# Shaping a nanobody against endonuclease III

A histidine in a surface loop was the landmark of this site on endonuclease III, a DNA repair enzyme, here from the PVC group of bacteria. The starting nanobody gathered side chains from CDR1 and CDR3 around it, while CDR2 lay across a neighbouring patch of leucine, aspartate and lysine.

Target sequence, possibly a single domain: MNRIVSVIKKAERELKRTEIKNHTIGAYLSDPYQILIAGILSSRTRDDVTFYASKRLFSVAASPRKLVKLSLKQIYKLIRPVGFYRKKSKNILKVSRALIRDFGSKVPQSQDDLLKLPGVGSKTANLVLSLLYHKPFICVDTHVHRVFNRLGLVSTPKPQETERALRLLVPKKYWSRINPVFVLFGQNICLPLSPYCSRCKLRSLCKRKGVKYAR

Starting nanobody: QVQLQESGGGLVQTGGSLRLSCKASGRLSDFESVAWSRQAPGKQREFVASIIISNGNTYYSGSVKGRFTVSRDNAKETVYLQMNDLKPEDSAVYYCAARVGVKGRKYYFGLDYWGRGTQVTVSS

Folding the sequences together gives this model.
Amino acid sequence: MNRIVSVIKKAERELKRTEIKNHTIGAYLSDPYQILIAGILSSRTRDDVTFYASKRLFSVAASPRKLVKLSLKQIYKLIRPVGFYRKKSKNILKVSRALIRDFGSKVPQSQDDLLKLPGVGSKTANLVLSLLYHKPFICVDTHVHRVFNRLGLVSTPKPQETERALRLLVPKKYWSRINPVFVLFGQNICLPLSPYCSRCKLRSLCKRKGVKYAR
Amino acid sequence: QVQLQESGGGLVQTGGSLRLSCKASGRLSDFESVAWSRQAPGKQREFVASIIISNGNTYYSGSVKGRFTVSRDNAKETVYLQMNDLKPEDSAVYYCAARVGVKGRKYYFGLDYWGRGTQVTVSS
């Protein structure tokens, strides 16, 4: 068994053993349109703020056809205190109108079409495409980057290099697990400061590179 | 855990039809999406078609659009791929995969499961 596969499986077990709230978009949304909209809301906004805003918004308008019936003022109220909520409100209306007009009220299925939508970056596009195509992709943020460097599985200065290294080391069938598992692991166990190493079940596989103080 | 079992492959002549089945060990209502992919010898696995369980929307690669139809039968916990007007370039091992929804559970994530595949061979 690949050493990285063992790390992935142990990380999943560790998270399952603990009582961790999962506010990442993929954990609470399963519809491509809702993932697209929440992705727009999530830009420079905390996961928990996005979670509650998404819940409020989708309780009223969970489809393009319903969302375009809302006024900007109604959307402002539903998505506050999301960062940049005025611009994001305009963007989700524009996106929803474009889906109805140009894509038969379905989310676009190509990366190029997704990236043309206002407020949609590559992270959001890849999450949508992962769901639509079951396409393996790796998204590396600061949490994933930190955890894999601390484990000693990569030795890379930037998230971009970590992503490239993981594409070589991780079997493709596990790629889509990397982000949701290790973002949550980094947020709750392998913290930026004073990680919970004393109760981390990855200790036997971890070189603890760069870990000065631990709990 | 979820197991997926593909069936319905076989040998068929150009222009013929086959229907593939992907039977799940769990309930389809627990899934976010089910997708079909295929892999021909010496080629990378490529997307064929998918269905989003929450709303029934379907998506197709350009090479199969208009010829293939994905559908589901919730009572049988099965997703189908109807393949019409088959061409030799459709010959491949066809895999189904599912993303299982984990919304609201405190320690669980969306997980991908893959079937073992079923061979489709289209003769000229």
């Amino acid at each position: 068994m690949n050493r990285i596969v063992s790390v992935i499986k142990k990380a999943e077990r560790e998270l399952k053993r603990t009582e961790i709230k999962n506010h990442t978009i993929g954990a609470y949304l399963s519809d491509p349109y809702q993932i697209l909209i929440a992705g727009i809301l999530s830009s420079r906004t905390r996961d928990d703020v996005t979670f509650y805003a998404s819940k409020r918004l989708f309780s009223v308008a969970a489809s393009p056809r319903k969302l375009v019936k809302l006024s900007l003022k109604q959307i402002y109220k539903l998505i506050r205190p999301v960062g940049f909520y005025r611009k994001k409100s305009k963007n989700i209306l524009k996106v929803s109108r474009a889906l109805i007009r140009d894509f038969g009220s379905k989310v676009p299925q190509s990366q190029d079409d997704l990236l043309k939508l206002p407020g949609v970056g590559s992270k959001t596009a890849n999450l949508v495409l992962s769901l639509l195509y079951h396409k393996p992709f790796i998204c590396v943020d600061t949490h994933v980057h930190r955890v894999f460097n601390r484990l000693g599985l990569v030795s890379t200065p930037k998230p971009q290099e970590t992503e490239r290294a993981l594409r070589l080391l991780v079997p493709k069938k596990y790629w889509s697990r990397i982000n949701p598992v290790f973002v949550l692991f980094g947020q709750n166990i392998c913290l930026p400061l004073s990680p919970y190493c004393s109760r981390c079940k990855l200790r036997s596989l971890c070189k603890r590179k760069g870990v000065k103080y631990a709990r | 855990q979820v197991q997926l079992q593909e069936s319905g492959g076989g040998l068929v002549q150009t222009g013929g039809s086959l229907r593939l089945s992907c039977k799940a060990s769990g309930r389809l209502s627990d899934f976010e999406s089910v997708a079909w992919s295929r892999q021909a010898p010496g080629k990378q696995r490529e997307f064929v078609a998918s269905i989003i369980i929450s709303n029934g929307n379907t998506y197709y690669s350009g090479s199969v659009k208009g010829r293939f139809t994905v559908s589901r039968d919730n009572a049988k916990e099965t997703v189908y791929l109807q393949m019409n007007d088959l061409k030799p370039e459709d010959s491949a091992v066809y895999y189904c995969a599912a993303r299982v929804g984990v919304k609201g559970r405190k320690y669980y994530f969306g997980l991908d499961y893959w079937g073992r595949g079923t061979q489709v061979t289209v003769s000229s």

All structures and binding effects here were computed rather than measured, and they may be mistaken. Residues are numbered sequentially along each chain, with no antibody scheme, which makes the landmark His134. Each variant carried one mutation and was compared with the baseline, the best design up to that point.

## CDR3 and CDR2 across the site

Leucine in place of Arg99, in the binder's CDR3, was predicted to impair binding severely. The arginine had hydrogen-bonded to the target's Ser130 and rested against both that serine and His134, whereas the variant had no reliable docked position. Leucine is shorter and has no side-chain donor, so the loss of reach and polarity was a likely cause.

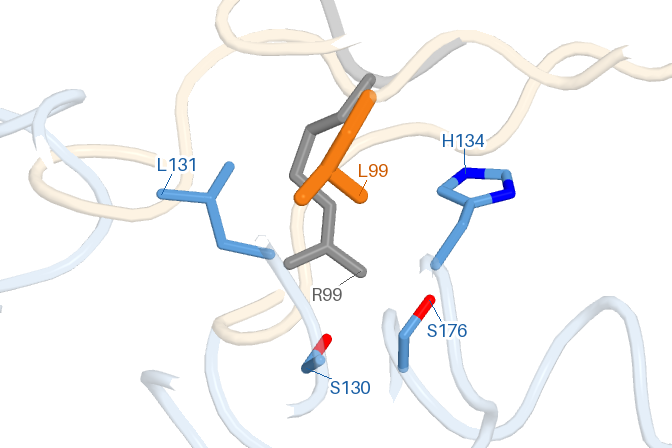
Leucine in place of Arg99, overlaid on the baseline pose near the target's Ser130, Leu131 and His134, with the old side chain gray, the new one orange and target residues blue. Dashes in these pictures mark polar contacts in a single prediction; some don't hold up in repeat predictions, and the text doesn't count them.

With valine in place of Gly110, also in CDR3, predicted binding weakened. The glycine had made no lasting contact, yet the variant could not be placed with confidence. Glycine allows backbone angles that a branched residue resists, so the loop's shape may have suffered.

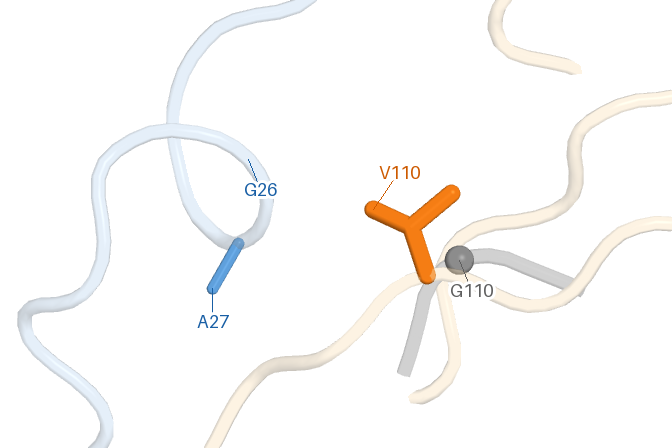
Valine in place of Gly110, with the target's Gly26 and Ala27.

Aspartate in place of Asn57, in CDR2, was predicted to impair binding greatly. The asparagine had leaned on the target's Lys106, and an acid beside a lysine might look attractive, but no convincing complex emerged. The contacts did not explain this, although a carboxylate is costly to strip of water unless it pairs well.

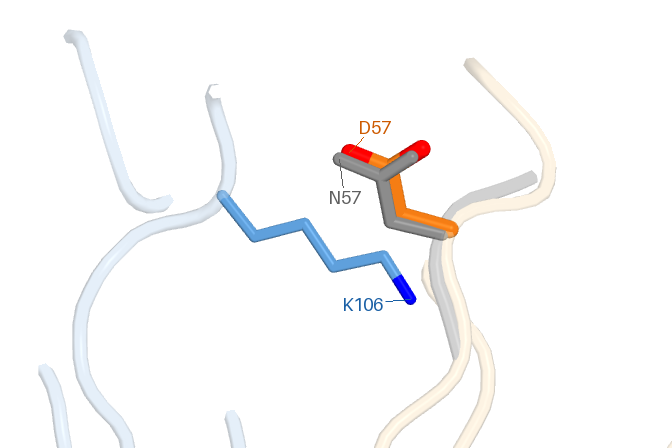
Aspartate in place of Asn57, overlaid on the baseline pose beside the target's Lys106.

Predicted binding also fell with valine in place of Asp112. This CDR3 aspartate had only grazed the target's His134 and Ser176, and the variant's placement was uncertain. A polar group may have suited those polar neighbours better than a hydrocarbon branch.

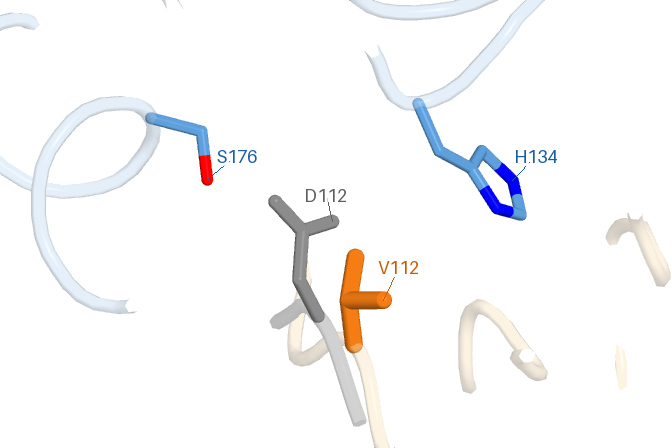
Valine in place of Asp112, with the target's His134 and Ser176.

Arginine in place of Tyr107, in CDR3, brought a large predicted loss of binding. The tyrosine had lain against the target's Lys16, and the variant found no dependable binding mode. An aromatic ring can rest on a lysine's aliphatic stem, whereas arginine probably brought like charges together.

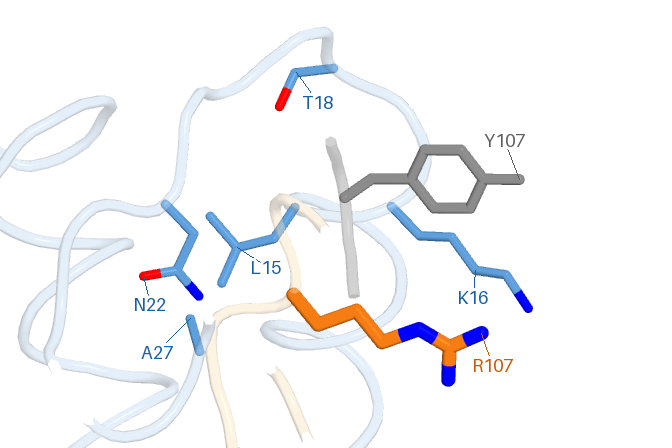
Arginine in place of Tyr107, overlaid on the baseline pose near the target's Leu15, Lys16 and Asn22.

Isoleucine in place of Tyr59, in CDR2, was predicted to impair binding sharply. The ring had spanned the target's Lys106, Gln109 and Leu132, and without it the docking became unreliable. Isoleucine is hydrophobic too, but it presumably lacked the reach and flat face to cover this mixed surface.

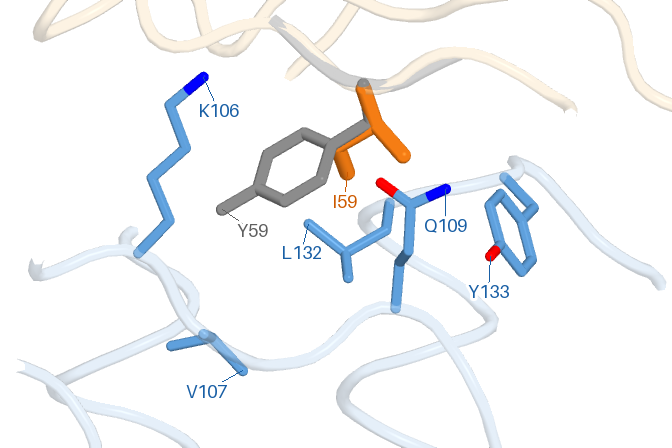
Isoleucine in place of Tyr59, overlaid on the baseline pose among the target's Lys106, Gln109 and Leu132.

## The margins of CDR3

Asparagine in place of Tyr113 was predicted to impair binding. The tyrosine had no regular partner on the target, so the contacts could not say why the variant docked uncertainly. The ring may have supported the base of the loop from within the nanobody.

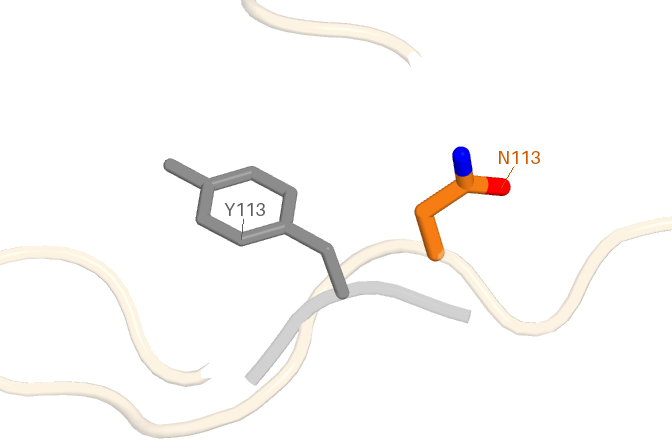
Asparagine in place of Tyr113, with no target residue close enough to be drawn.

Glycine in place of Lys103 lowered predicted binding as well. The binder's lysine had merely brushed the target's Ala27, but the variant settled into no trustworthy position. So light a contact explained little, and added flexibility in a long loop was one possible reason.

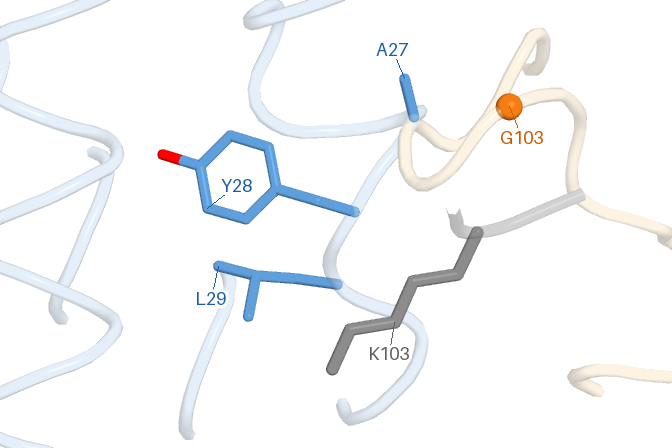
Glycine in place of Lys103, overlaid on the baseline pose near the target's Ala27, Tyr28 and Leu29.

## Around His134

Asparagine in place of Val34, in CDR1, was predicted to improve binding, and this variant became the baseline. The valine had made no consistent contact, while the asparagine lightly touched the target's His134. Elsewhere, the binder's Phe109 came to rest on the target's Gly26. The direct contact was so faint that the benefit may have come from a small adjustment of the loops.

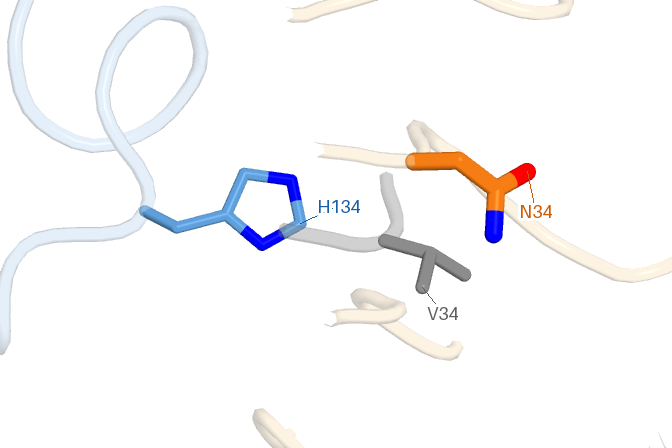
Asparagine in place of Val34, with the target's His134.

Tryptophan in place of Arg99 was predicted to impair binding heavily. In the new baseline, the arginine hydrogen-bonded to the target's Ser130 and to the backbone of Ser130 and Lys135, and it lay against Leu131 and His134. The tryptophan variant gave no credible complex. With both leucine and a large aromatic faring badly, the position appeared to need arginine's slender stem and multiple donors.

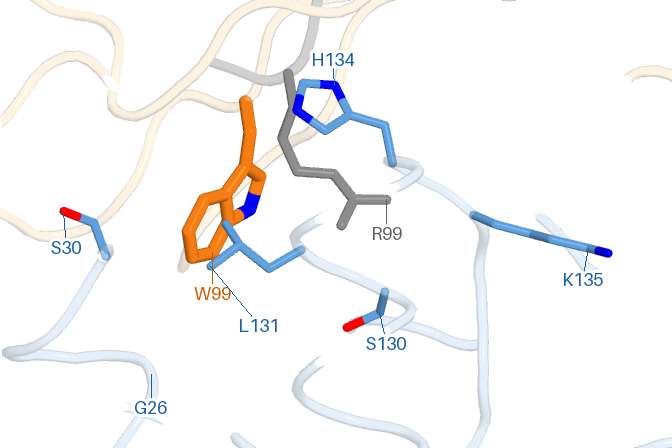
Tryptophan in place of Arg99, with the target's Ser130, Leu131, His134 and Lys135.

## CDR3 along the target's helices

Glutamate in place of Leu111 was predicted to improve binding greatly, and it joined Asn34 in the baseline. The leucine had no stable contact, but the glutamate formed a salt bridge with the target's Arg177. The binder's Arg105 also gained a hydrogen bond to the backbone of the target's Gly26. Pairing opposite charges probably anchored this stretch of CDR3.

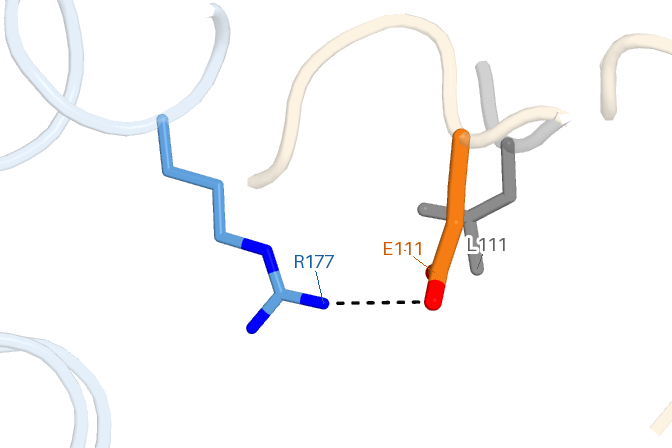
Glutamate in place of Leu111, with the target's Arg177.

On this baseline, valine in place of Gly110 produced a steep drop in predicted binding. The glycine had just skimmed the target's Ser176, and the valine made a backbone hydrogen bond to it, but the whole nanobody shifted. The binder's Glu32 gained a hydrogen bond to the target's Ser30, and its Tyr108 met Ala27. Meanwhile, Glu32, Ile52 and Ser54 lost their packing against the target's Leu131, Leu132 and Asp31, respectively. The new contacts apparently did not repay that disturbance, and valine had now done poorly here in both backgrounds.

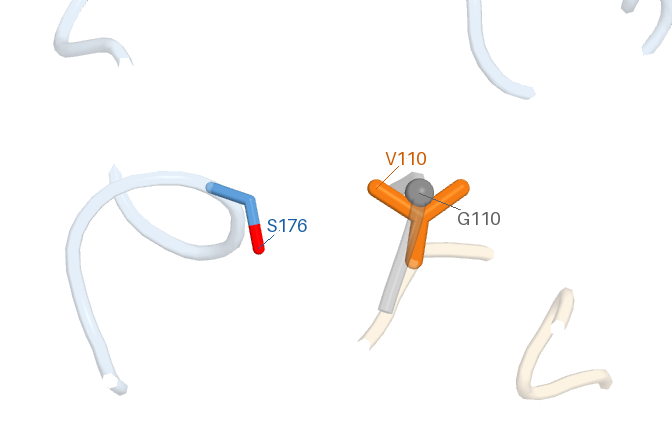
Valine in place of Gly110, with the target's Ser176.

Leucine in place of Gly101 was predicted to impair binding badly. Neither residue held a steady contact with the target. However, the binder's Val102 came away from the target's Tyr28 and Leu29, and its Arg105 lost the bond to the Gly26 backbone. That pattern suggested that the glycine permitted a loop shape on which its neighbours depended.

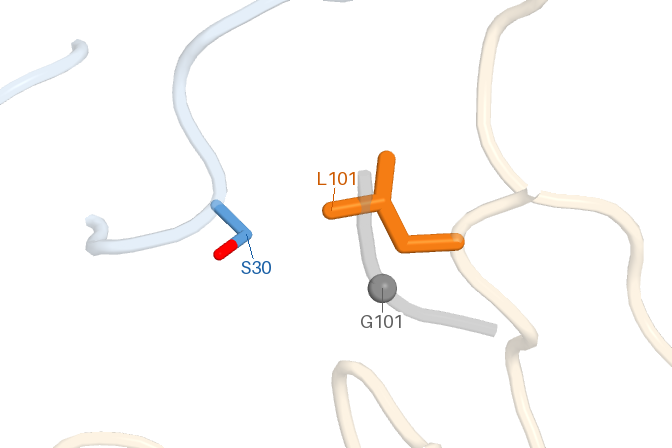
Leucine in place of Gly101, with the target's Ser30.

Predicted binding improved with tryptophan in place of Phe109, and the mutation was carried forward. The phenylalanine had rested on the target's Gly26 and Ser176. Tryptophan kept the Gly26 contact, extended to Lys123, Leu127, Phe137, Cys139, Asn179 and Pro180, and hydrogen-bonded to Thr24. Its backbone also bonded to that of Ser176. The larger indole seemed to fill a partly hydrophobic pocket while offering a donor that phenylalanine lacks.

Elsewhere, the binder's Ser33 gained a hydrogen bond to the target's Leu131 backbone. The gains evidently outweighed the loss of the binder's Glu32 contact with Leu131, its Val102 contact with Tyr28 and its Arg99 bond to the Lys135 backbone.

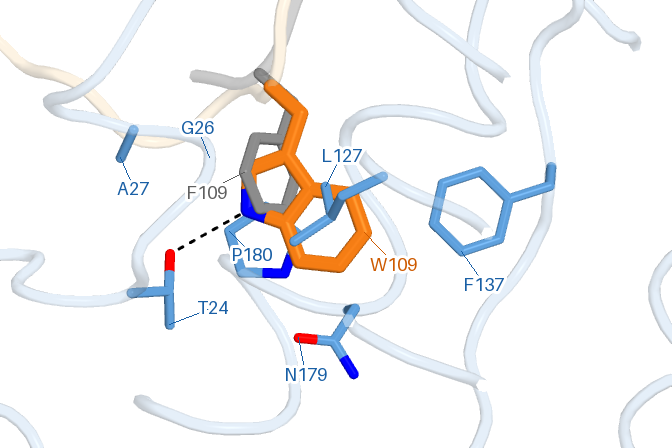
Tryptophan in place of Phe109, with the target's Thr24, Gly26, Leu127, Phe137 and Pro180.

## Beside the target's His134 and Lys106

Glycine in place of Ala97, at the base of CDR3, left predicted binding about the same, so the baseline kept alanine. The methyl group had sat against the target's His134, which glycine hardly reached. That small contact seemed to contribute little.

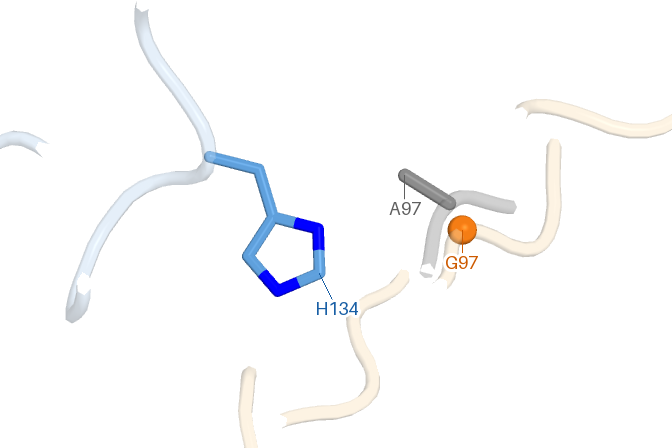
Glycine in place of Ala97, with the target's His134.

Alanine in place of Asn57 made no appreciable difference to predicted binding and was not adopted. Like asparagine, it lay against the target's Lys106. The amide therefore looked dispensable, which suggested that aspartate's earlier trouble came from its charge, although the baseline had since changed.

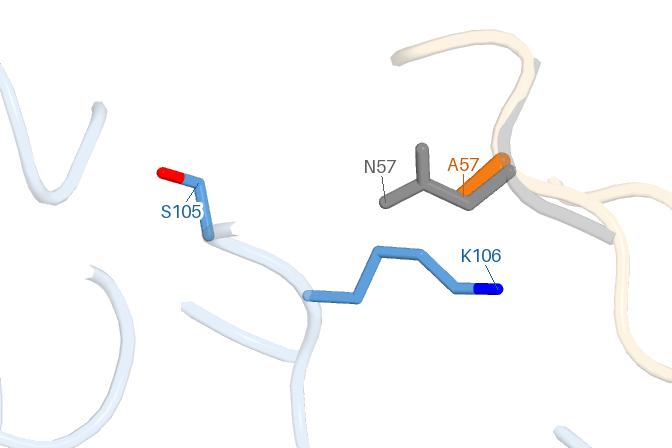
Alanine in place of Asn57, with the target's Ser105 and Lys106.

## What this target wants from a binder

The best design combined asparagine in place of Val34, glutamate in place of Leu111 and tryptophan in place of Phe109. It was predicted to bind far better than the starting nanobody, with a confidently modelled interface.

Final nanobody: QVQLQESGGGLVQTGGSLRLSCKASGRLSDFESNAWSRQAPGKQREFVASIIISNGNTYYSGSVKGRFTVSRDNAKETVYLQMNDLKPEDSAVYYCAARVGVKGRKYYWGEDYWGRGTQVTVSS

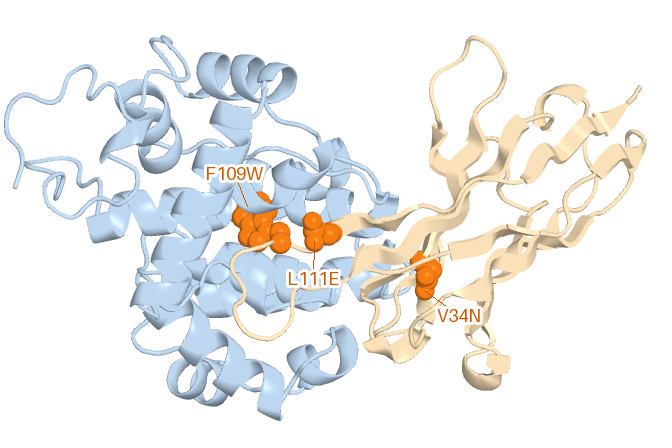
The whole final complex, with the target pale blue, the binder pale orange and the side chains that differ from the start as orange spheres.

The predictions favored a nanobody that surrounded the target's His134 and secured CDR3 along the nearby helices. Binder position 99 called for arginine to hydrogen-bond with the target's Ser130, position 109 for tryptophan in the pocket by Thr24 and Phe137, and position 111 for an acid facing Arg177. Tyrosine was preferred at 59, across the target's Lys106, Gln109 and Leu132, and at 107, where it finally packed around Leu15 and Lys16 and bonded to the backbone of Leu15 and Ile20. Asparagine was favored at 34, while 57 and 97 tolerated smaller neutral residues.

The predictions argued against hydrophobic replacements for the binder's Arg99 or Asp112, aspartate at 57 and arginine at 107. They also favored keeping its Lys103 and Tyr113 and avoiding bulk at Gly101 and Gly110, residues that scarcely touched the target but probably helped hold CDR3 in shape.